The target is the probable ribosomal RNA small subunit methyltransferase A from Pyrobaculum aerophilum.

Target sequence: MKRRRLAQHFLRDPSVAEYIAGLVPSGLDVIEVGPGAGALTIPLAKRSKTVYAIEIDKALAERLRGIAPPNVVIIVGDALEVEWPRADFFVSNVPYSITSPLLFKLIRHRLPAVLTIQREVAERLVARPGSEDYGRLTVAVQCFYDVEILRVLPPYVFDPPPKVYSAVVRLMPKAPCVDNFDEFEKFSAWLFSARRKTLRRLKLADSTKRVYQLTLEELVELFKRHKA

Starting minibinder sequence: MSKKERRKFAFAVIQFPFDLSFLSRHLAAVVKNGGKASEDQRELIKHYFEWLIKSAKAVRRFF

Folding the sequences together gives this model.
């Protein structure tokens, strides 16, 4: 049981596909994860130098191969496992079950990206310190990216429709807040496991400030002291 | 207005322009195609209208 069957919701609305493809600058080498039936792949290919379409489902990949323009390179495999080709931009209608690990892999590649993800996850990515949505994923992504929610998508633009709304988010790389993502993410995961505890209770500082109230800058300061 | 009602109102206000823009693209395409729409496009247009009407009623309720 190493491989999960992904719950897949394929983009059915061509106006949404054209909108998303239009967010990607033209003439670039683009990675697309989870192309499915190619609804986004085709309009992306019209604008791109190359589209590297990574698809885990062999049958979907072969079907896409039959309709794809010549500048689409299909890679059959798990996007979390395969080595990504060198590219300039990342696009994905992200399967909901792999959103967090895919985001962490994307962070390691530092590619500018446009993603379609669950609305609740998008709200976590843009959350502010002290808010209900602020957490481990927030700080991991915001350390490396400026994140913007561009659109909220209703379920009926997908087939089968998911039970929840989706959001189109743009991730633009920025100067990272730390040098080592893996160490920072491990520290943040540990710290946010006690999200509601005070720094005093955790013996990290003489402060009644709770973990979820810490700004990214304050987290980086704690991380640097923890390493030292 | 309750906290739950405030969230629903804010969501409807934010979402309405997005759904309207996608609906408008579909309607423009139908006009360019001589008033013809595929079954899939008809379904999408129907869903966008149903959602927009629901959202408009939710927003109007507070005025």
């Amino acid at each position: 049981m190493k491989r999960r069957r992904l719950a897949q919701h394929f983009l059915r609305d061509p106006s949404v596909a054209e909108y998303i493809a239009g967010l990607v600058p033209s003439g670039l080498d683009v990675i697309e994860v989870g192309p499915g039936a190619g609804a986004l792949t085709i309009p992306l290919a019209k604008r791109s130098k190359t589209v590297y379409a990574i698809e885990i489902d062999k049958a979907l990949a072969e079907r896409l191969r039959g309709i794809a323009p010549p500048n689409v390179v299909i890679i059959v495999g798990d996007a979390l496992e395969v080595e990504w080709p060198r590219a300039d931009f990342f696009v994905s209608n992200v399967p909901y079950s792999i959103t967090s690990p895919l985001l962490f892999k994307l962070i390691r590649h530092r590619l500018p990206a446009v993603l379609t993800i669950q609305r609740e996850v998008a709200e976590r990515l843009v959350a502010r310190p002290g808010s209900e949505d602020y957490g481990r994923l927030t700080v991991a992504v915001q350390c490396f990216y400026d994140v913007e929610i561009l659109r909220v998508l209703p379920p009926y633009v997908f087939d089968p429709p998911p039970k929840v709304y989706s959001a189109v988010v743009r991730l633009m790389p920025k100067a990272p807040c730390v040098d080592n993502f893996d160490e920072f993410e491990k520290f943040s995961a540990w710290l946010f496991s006690a999200r509601r505890k005070t720094l005093r209770r955790l013996k990290l500082a003489d402060s009644t400030k709770r973990v979820y109230q810490l700004t990214l800058e304050e987290l980086v300061e704690l991380f640097k002291r923890h390493k030292a | 207005m309750s906290k739950k009602e405030r969230r629903k109102f804010a969501f409807a206000v934010i979402q309405f322009p997005f759904d309207l823009s996608f609906l408008s693209r579909h309607l423009a395409a139908v006009v360019k195609n001589g008033g013809k729409a595929s079954e899939d496009q008809r379904e999408l247009i129907k869903h966008y209208f149903e959602w927009l009407i629901k959202s408009a009623k939710a927003v109007r309720r507070f005025f």

Nothing here has been assayed: all structures and effects on binding are a model's predictions.

## Candidate 1

The binder receives three replacements: R to K at position 7, H to G at position 47 and Y to W at position 48. The starting design cannot be placed reliably on the target, so the old contacts are unknown. Predicted affinity is higher, and this becomes the running best. W48 hydrogen-bonds to target D13 and packs against V16, P154 and V157, while G47 grazes target Y156 and K7 lies near the like-charged target R128. The large indole plausibly anchors the binder on a nonpolar patch, although its effect is not isolated.

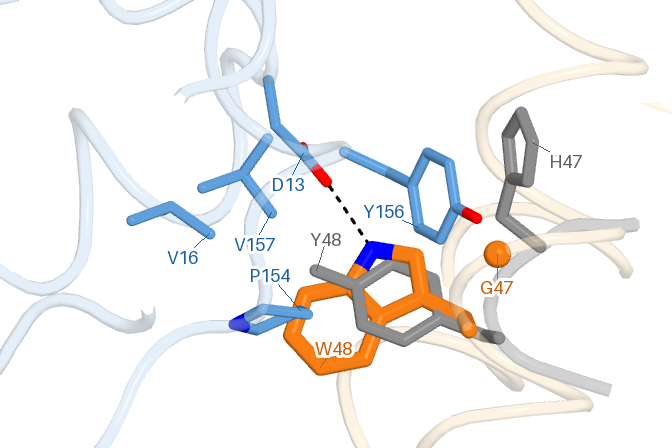
Y to W at position 48 and H to G at position 47, with old side chains gray, new ones orange and target D13, V16, P154, Y156 and V157 blue. These views use one predicted model apiece and draw its polar contacts as dashes; the text follows the consensus of the predictions, so the two can differ.

## Candidate 2

W to Y at position 48 removes that indole, and W to Q at position 51 removes another, which rests on target V152, L153, P154 and Y165. This candidate is predicted to bind more weakly. Y48 hydrogen-bonds to target D13 but misses V16 and P154, and Q51 makes only a hydrogen bond to target Y165. Reduced nonpolar contact is a likely cause.

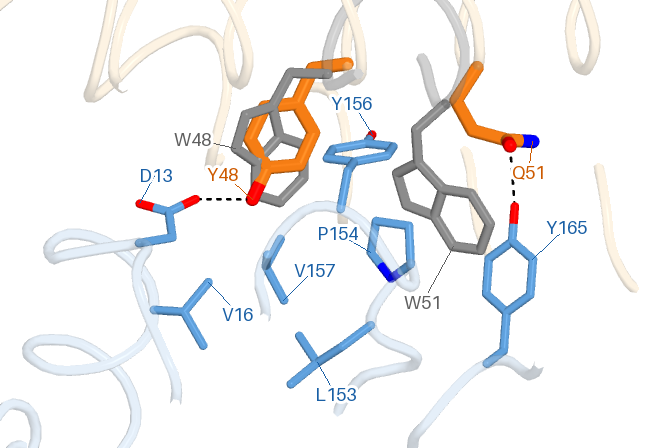
W to Y at position 48 and W to Q at position 51, near target D13, V16, P154 and Y165.

## Candidate 3

F to I at position 22 alters a residue lying against target S15, V16 and Y19, and E to R at position 43 alters one salt-bridged to target R12. Predicted affinity is much higher, and both replacements are carried forward. I22 retains target S15 and V16, whereas R43 puts a positive charge beside target R12. The contacts do not explain the gain, though a nonaromatic residue may fit position 22 better.

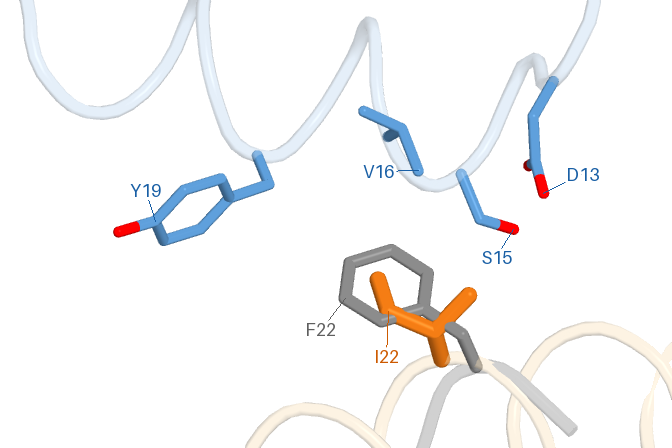
F to I at position 22, beside target S15, V16 and Y19.

## Candidate 4

The replacements are I to A at position 14, D to E at position 40 and W to D at position 51. On the target, I14 skims L150 and R151, D40 pairs with R12, and W51 covers V152 to P154 and Y165. The combination is predicted to be neutral and is not kept. E40 preserves the salt bridge, and D51 hydrogen-bonds to target Y156 and Y165, perhaps offsetting the lost packing.

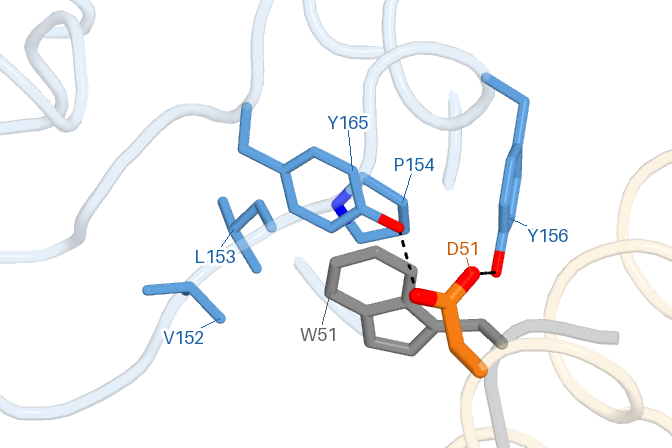
W to D at position 51, with target V152, L153, P154, Y156 and Y165.

## Candidate 5

This candidate combines R to N at position 25, H to Q at position 26 and K to S at position 54. The old residues respectively touch target S15, hydrogen-bond to D13 and graze Y165. Predicted affinity is much lower. Q26 keeps the hydrogen bond, but N25 scarcely reaches target S15 and S54 has no stable contact. These modest losses do not readily explain the drop.

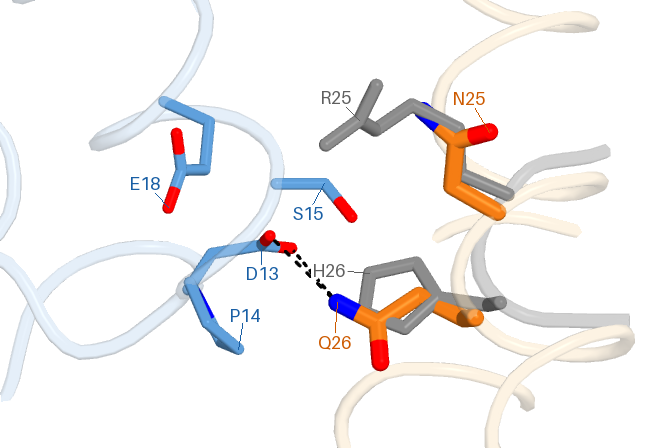
H to Q at position 26 and R to N at position 25, near target D13 and S15.

## Candidate 6

P to A at position 17, a site without lasting target contact, accompanies I to M at position 22, against target S15 and V16, and W to D at position 51, over target V152 to P154 and Y165. The design is predicted to bind more tightly and becomes the running best. M22 keeps the same partners, and D51 hydrogen-bonds to target Y156 and Y165. A17 stays off the interface, but removing a proline may steady the first helix. Credit cannot be divided among the three.

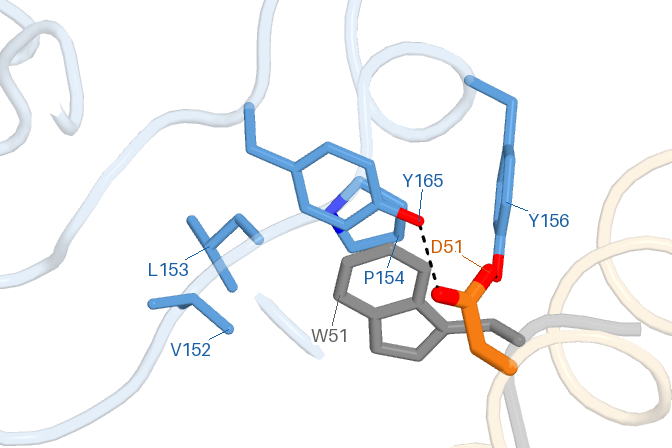
W to D at position 51, beside target P154, Y156 and Y165.

## Candidate 7

Next come F to Y at position 11, G to T at position 47 and W to V at position 48. F11 rests on target I149 and V152, G47 has a backbone hydrogen bond with target Y156, and W48 spans target D13, V16, P154, Y156 and V157. By the model, this design is far less likely to bind, and it has no dependable placement. Valine is probably too small to stand in for the indole, though the other replacements may contribute.

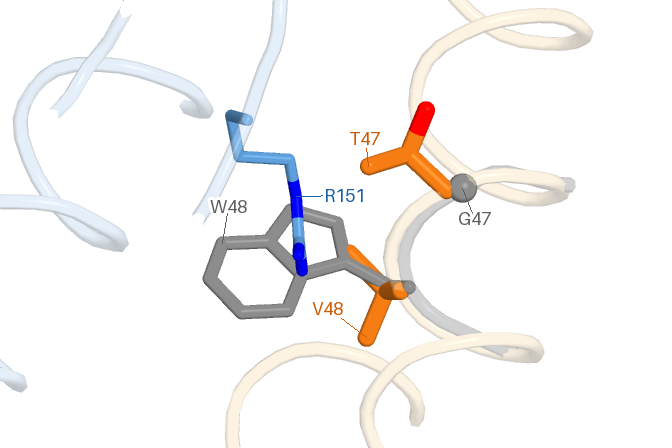
W to V at position 48 and G to T at position 47, with the old binder overlaid on the new pose and target R151 drawn.

## Candidate 8

F to M at position 11 changes the ring on target I149 and V152, and F to Y at position 18 changes the ring on target Y19, R151 and L153. The pair is predicted to be strongly deleterious. No reliable binding geometry emerges, suggesting that at least one site needs a wholly nonpolar aromatic ring.

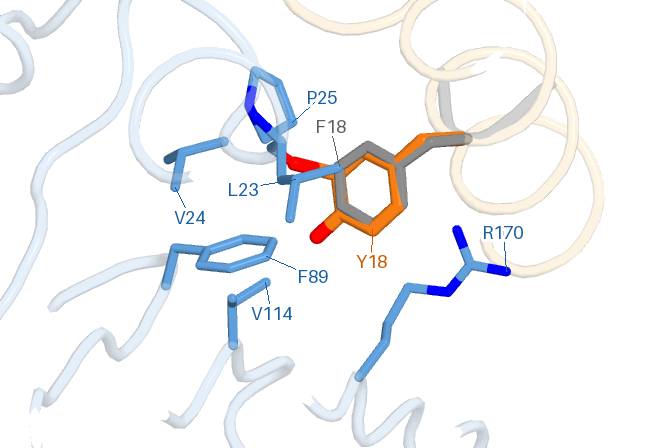
F to Y at position 18, with the old binder overlaid on the new pose near target L23, F89 and V114.

## Candidate 9

L to D at position 44 charges a residue packed against target R12, D13 and Y156. With it come W to Y at position 48, on the patch around target P154, and D to W at position 51, bonded to target Y156 and Y165. Much weaker binding is predicted. D44 trades its packing for a salt bridge with target R12, Y48 loses target V16 and P154, and W51 packs without hydrogen bonds. The new ion pair apparently cannot repay these losses.

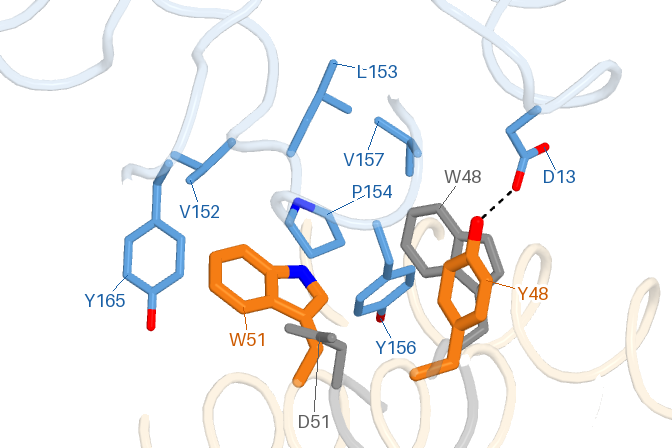
W to Y at position 48 and D to W at position 51, among target D13, P154, Y156 and Y165.

## Candidate 10

Here the replacements are F to Q at position 18, R to Y at position 43 and W to Y at position 48. On the target, F18 contacts Y19, R151 and L153, R43 neighbours R12, and W48 covers the P154 patch. Predicted affinity is far lower. Y43 packs against target R12 and Y156, but Q18 makes only glancing contacts and Y48 again misses target V16 and P154. Weakened hydrophobic packing on both helices probably dominates.

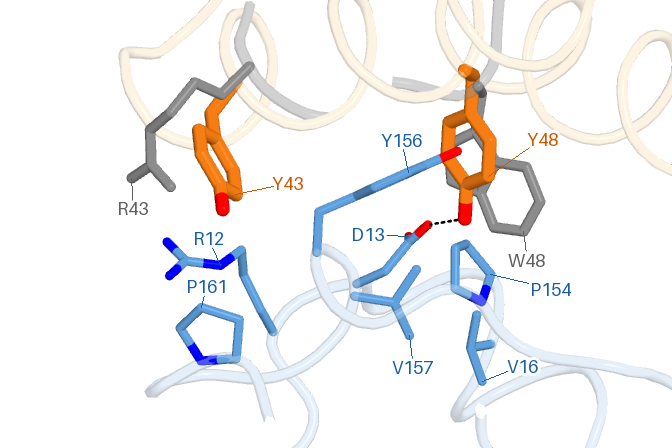
W to Y at position 48 and R to Y at position 43, near target R12, V16, P154 and Y156.

## Candidate 11

I to E at position 14, H to Q at position 26 and L to R at position 44 alter residues touching, respectively, target R151, D13, and the R12, D13 and Y156 surface. Predicted affinity is essentially unchanged, and the running best stands. E14 forms a salt bridge with target R151, which may balance the placement of R44 beside target R12 and the loss of hydrogen bonds to target D13.

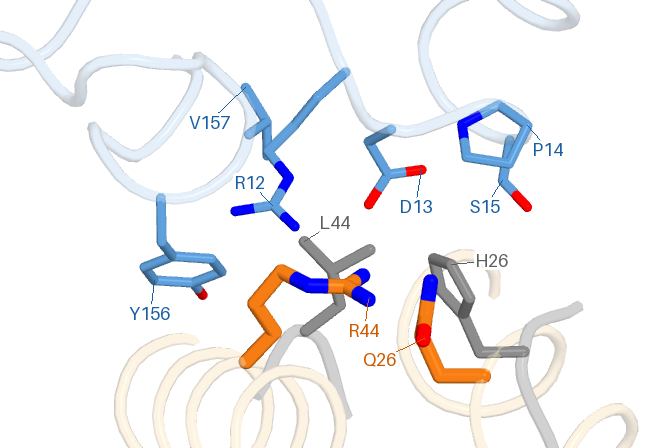
L to R at position 44 and H to Q at position 26, with target R12, D13 and Y156.

## Candidate 12

R to E at position 43, beside target R12, joins L to F at position 44, on target R12, D13 and Y156, and W to Y at position 48, on the target's P154 patch. Predicted affinity is probably lower. E43 forms a salt bridge with target R12 and F44 retains the leucine's partners, but Y48 gives up target V16, P154 and V157, the likeliest source of any loss.

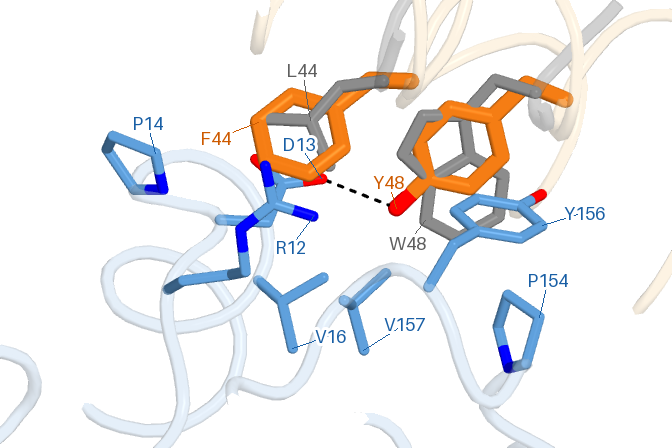
W to Y at position 48 and L to F at position 44, near target R12, V16, P154 and V157.

## Candidate 13

R to E at position 43 and L to F at position 44, both beside target R12, now appear with W48 intact. Together they are predicted to be neutral, and neither is adopted. E43 and F44 make the same contacts as in candidate 12. Because the two designs differ only at position 48, tyrosine there accounts for that candidate's probable deficit.

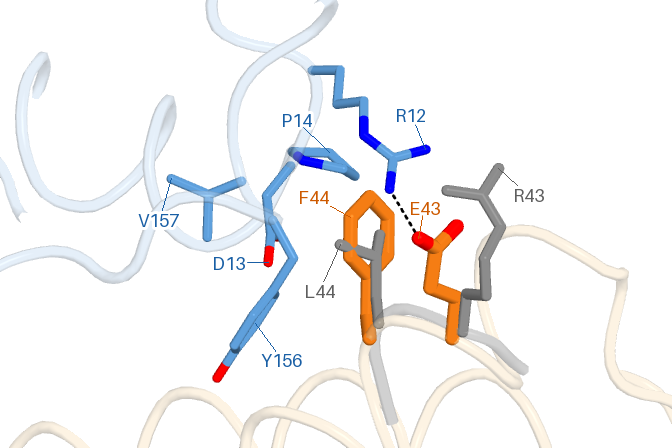
L to F at position 44 and R to E at position 43, beside target R12, D13 and Y156.

## Candidate 14

This design carries M to I at position 22, R to E at position 43 and G to F at position 47. M22 lies on target S15 and V16, R43 near target R12, and G47 against target Y156. It is predicted to bind more weakly. I22 keeps the methionine's partners, and E43 pairs with target R12. F47 packs onto target Y156, which loses its contact with binder L44 and its backbone hydrogen bond with binder W48, so the added ring may crowd its neighbours.

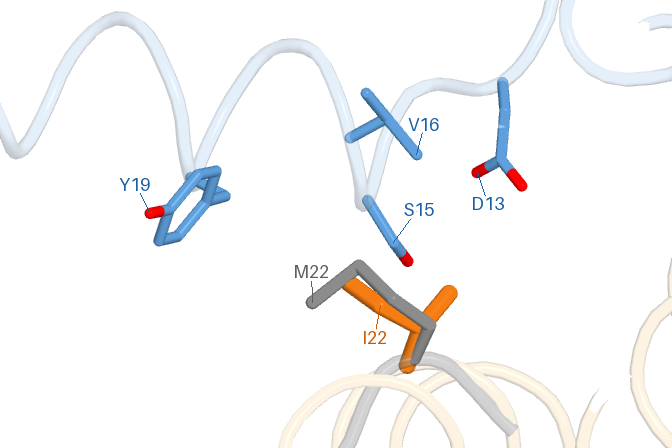
M to I at position 22, with target D13, S15, V16 and Y19.

## Candidate 15

F to E at position 18, W to M at position 48 and D to L at position 51 change the ring on target Y19, R151 and L153, the indole around target P154, and the hydrogen-bond partner of target Y156 and Y165. The model finds binding far less likely and gives no trustworthy arrangement. Removing two aromatic anchors and a polar one probably leaves too little to orient the binder.

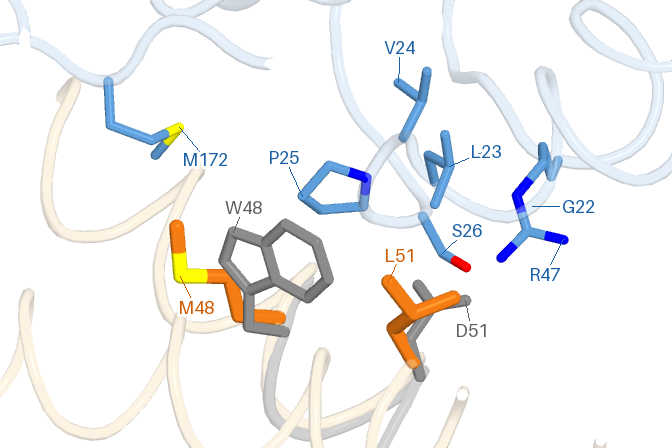
D to L at position 51 and W to M at position 48, with the old binder overlaid on the new pose near target L23, P25 and R47.

## Candidate 16

I to D at position 14 is combined with D to Y at position 40 and L to Y at position 44. On the target, I14 touches R151, D40 pairs with R12, and L44 covers R12, D13 and Y156. The set is predicted to be highly deleterious. D14 touches target R151 without a salt bridge, Y40 hydrogen-bonds to target R12, and Y44 bonds to target D13 while W48 ceases to. Losing the ion pair at position 40 and disturbing W48 may both matter.

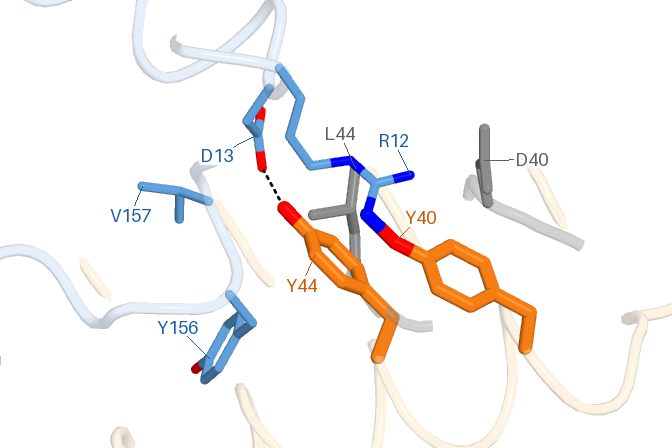
L to Y at position 44 and D to Y at position 40, near target R12, D13 and Y156.

## Candidate 17

The replacements are M to L at position 22, on target S15 and V16; L to F at position 44, on target R12, D13 and Y156; and D to Q at position 51, bonded to target Y156 and Y165. Predicted affinity is slightly lower. L22 keeps the same contacts, but neither F44 nor Q51 reaches target Y156, which may explain the small cost.

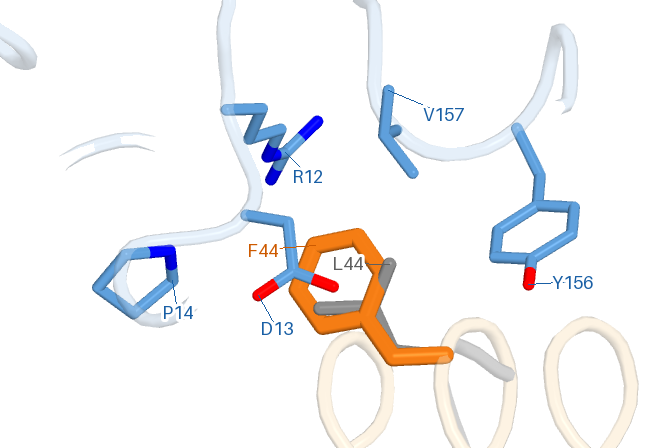
L to F at position 44, with target R12, D13 and Y156.

## Candidate 18

R to N at position 25 shortens a residue resting on target S15. D to E at position 40 and R to E at position 43 change the salt-bridge partner and the like-charged neighbour of target R12. Tighter binding is predicted, and all three are kept. N25 only brushes target S15, while both glutamates form salt bridges with target R12 and E40 also packs against it. Charge complementarity is a plausible cause, although each glutamate appears earlier in combinations without a gain.

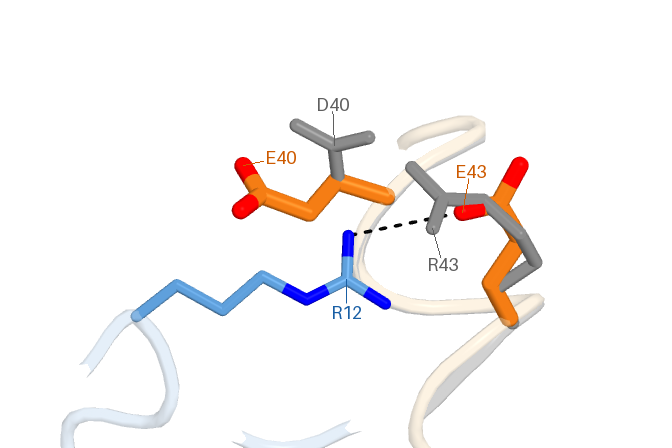
R to E at position 43 and D to E at position 40, beside target R12.

## What the predictions favor

Candidate 18 is the best design overall, accumulating the replacements of candidates 1, 3, 6 and 18, with position 43 back at its original glutamate. Its interface is confidently modelled, and its predicted affinity is far higher than that of the starting design.

Final sequence: MSKKERKKFAFAVIQFAFDLSMLSNHLAAVVKNGGKASEEQRELIKGWFEDLIKSAKAVRRFF

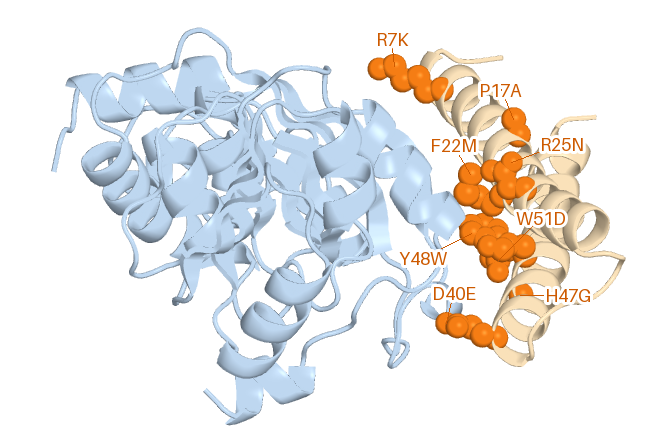
The final complex, with the target pale blue, the binder pale orange and side chains that differ from the start as orange spheres.

On the binder's first helix, the predictions favor phenylalanines at positions 11 and 18, against target I149 and V152 and target Y19, R151 and L153, respectively, with a nonaromatic hydrophobic residue at position 22. Binder Q15 and H26 add hydrogen bonds to the target's V152 backbone and D13.

On the second helix, the best-supported preference is tryptophan at position 48, which joins a hydrogen bond to target D13 with broad nonpolar packing. Binder L44, G47 and D51 fit around target Y156, and glutamates at positions 40 and 43 complement target R12, although position 43 tolerates either charge.

The predictions argue against smaller residues at binder position 48, polar ones at 18, bulk at 47 and loss of the acid at 40. Most of these cautions come from combined replacements, so their individual weights remain uncertain.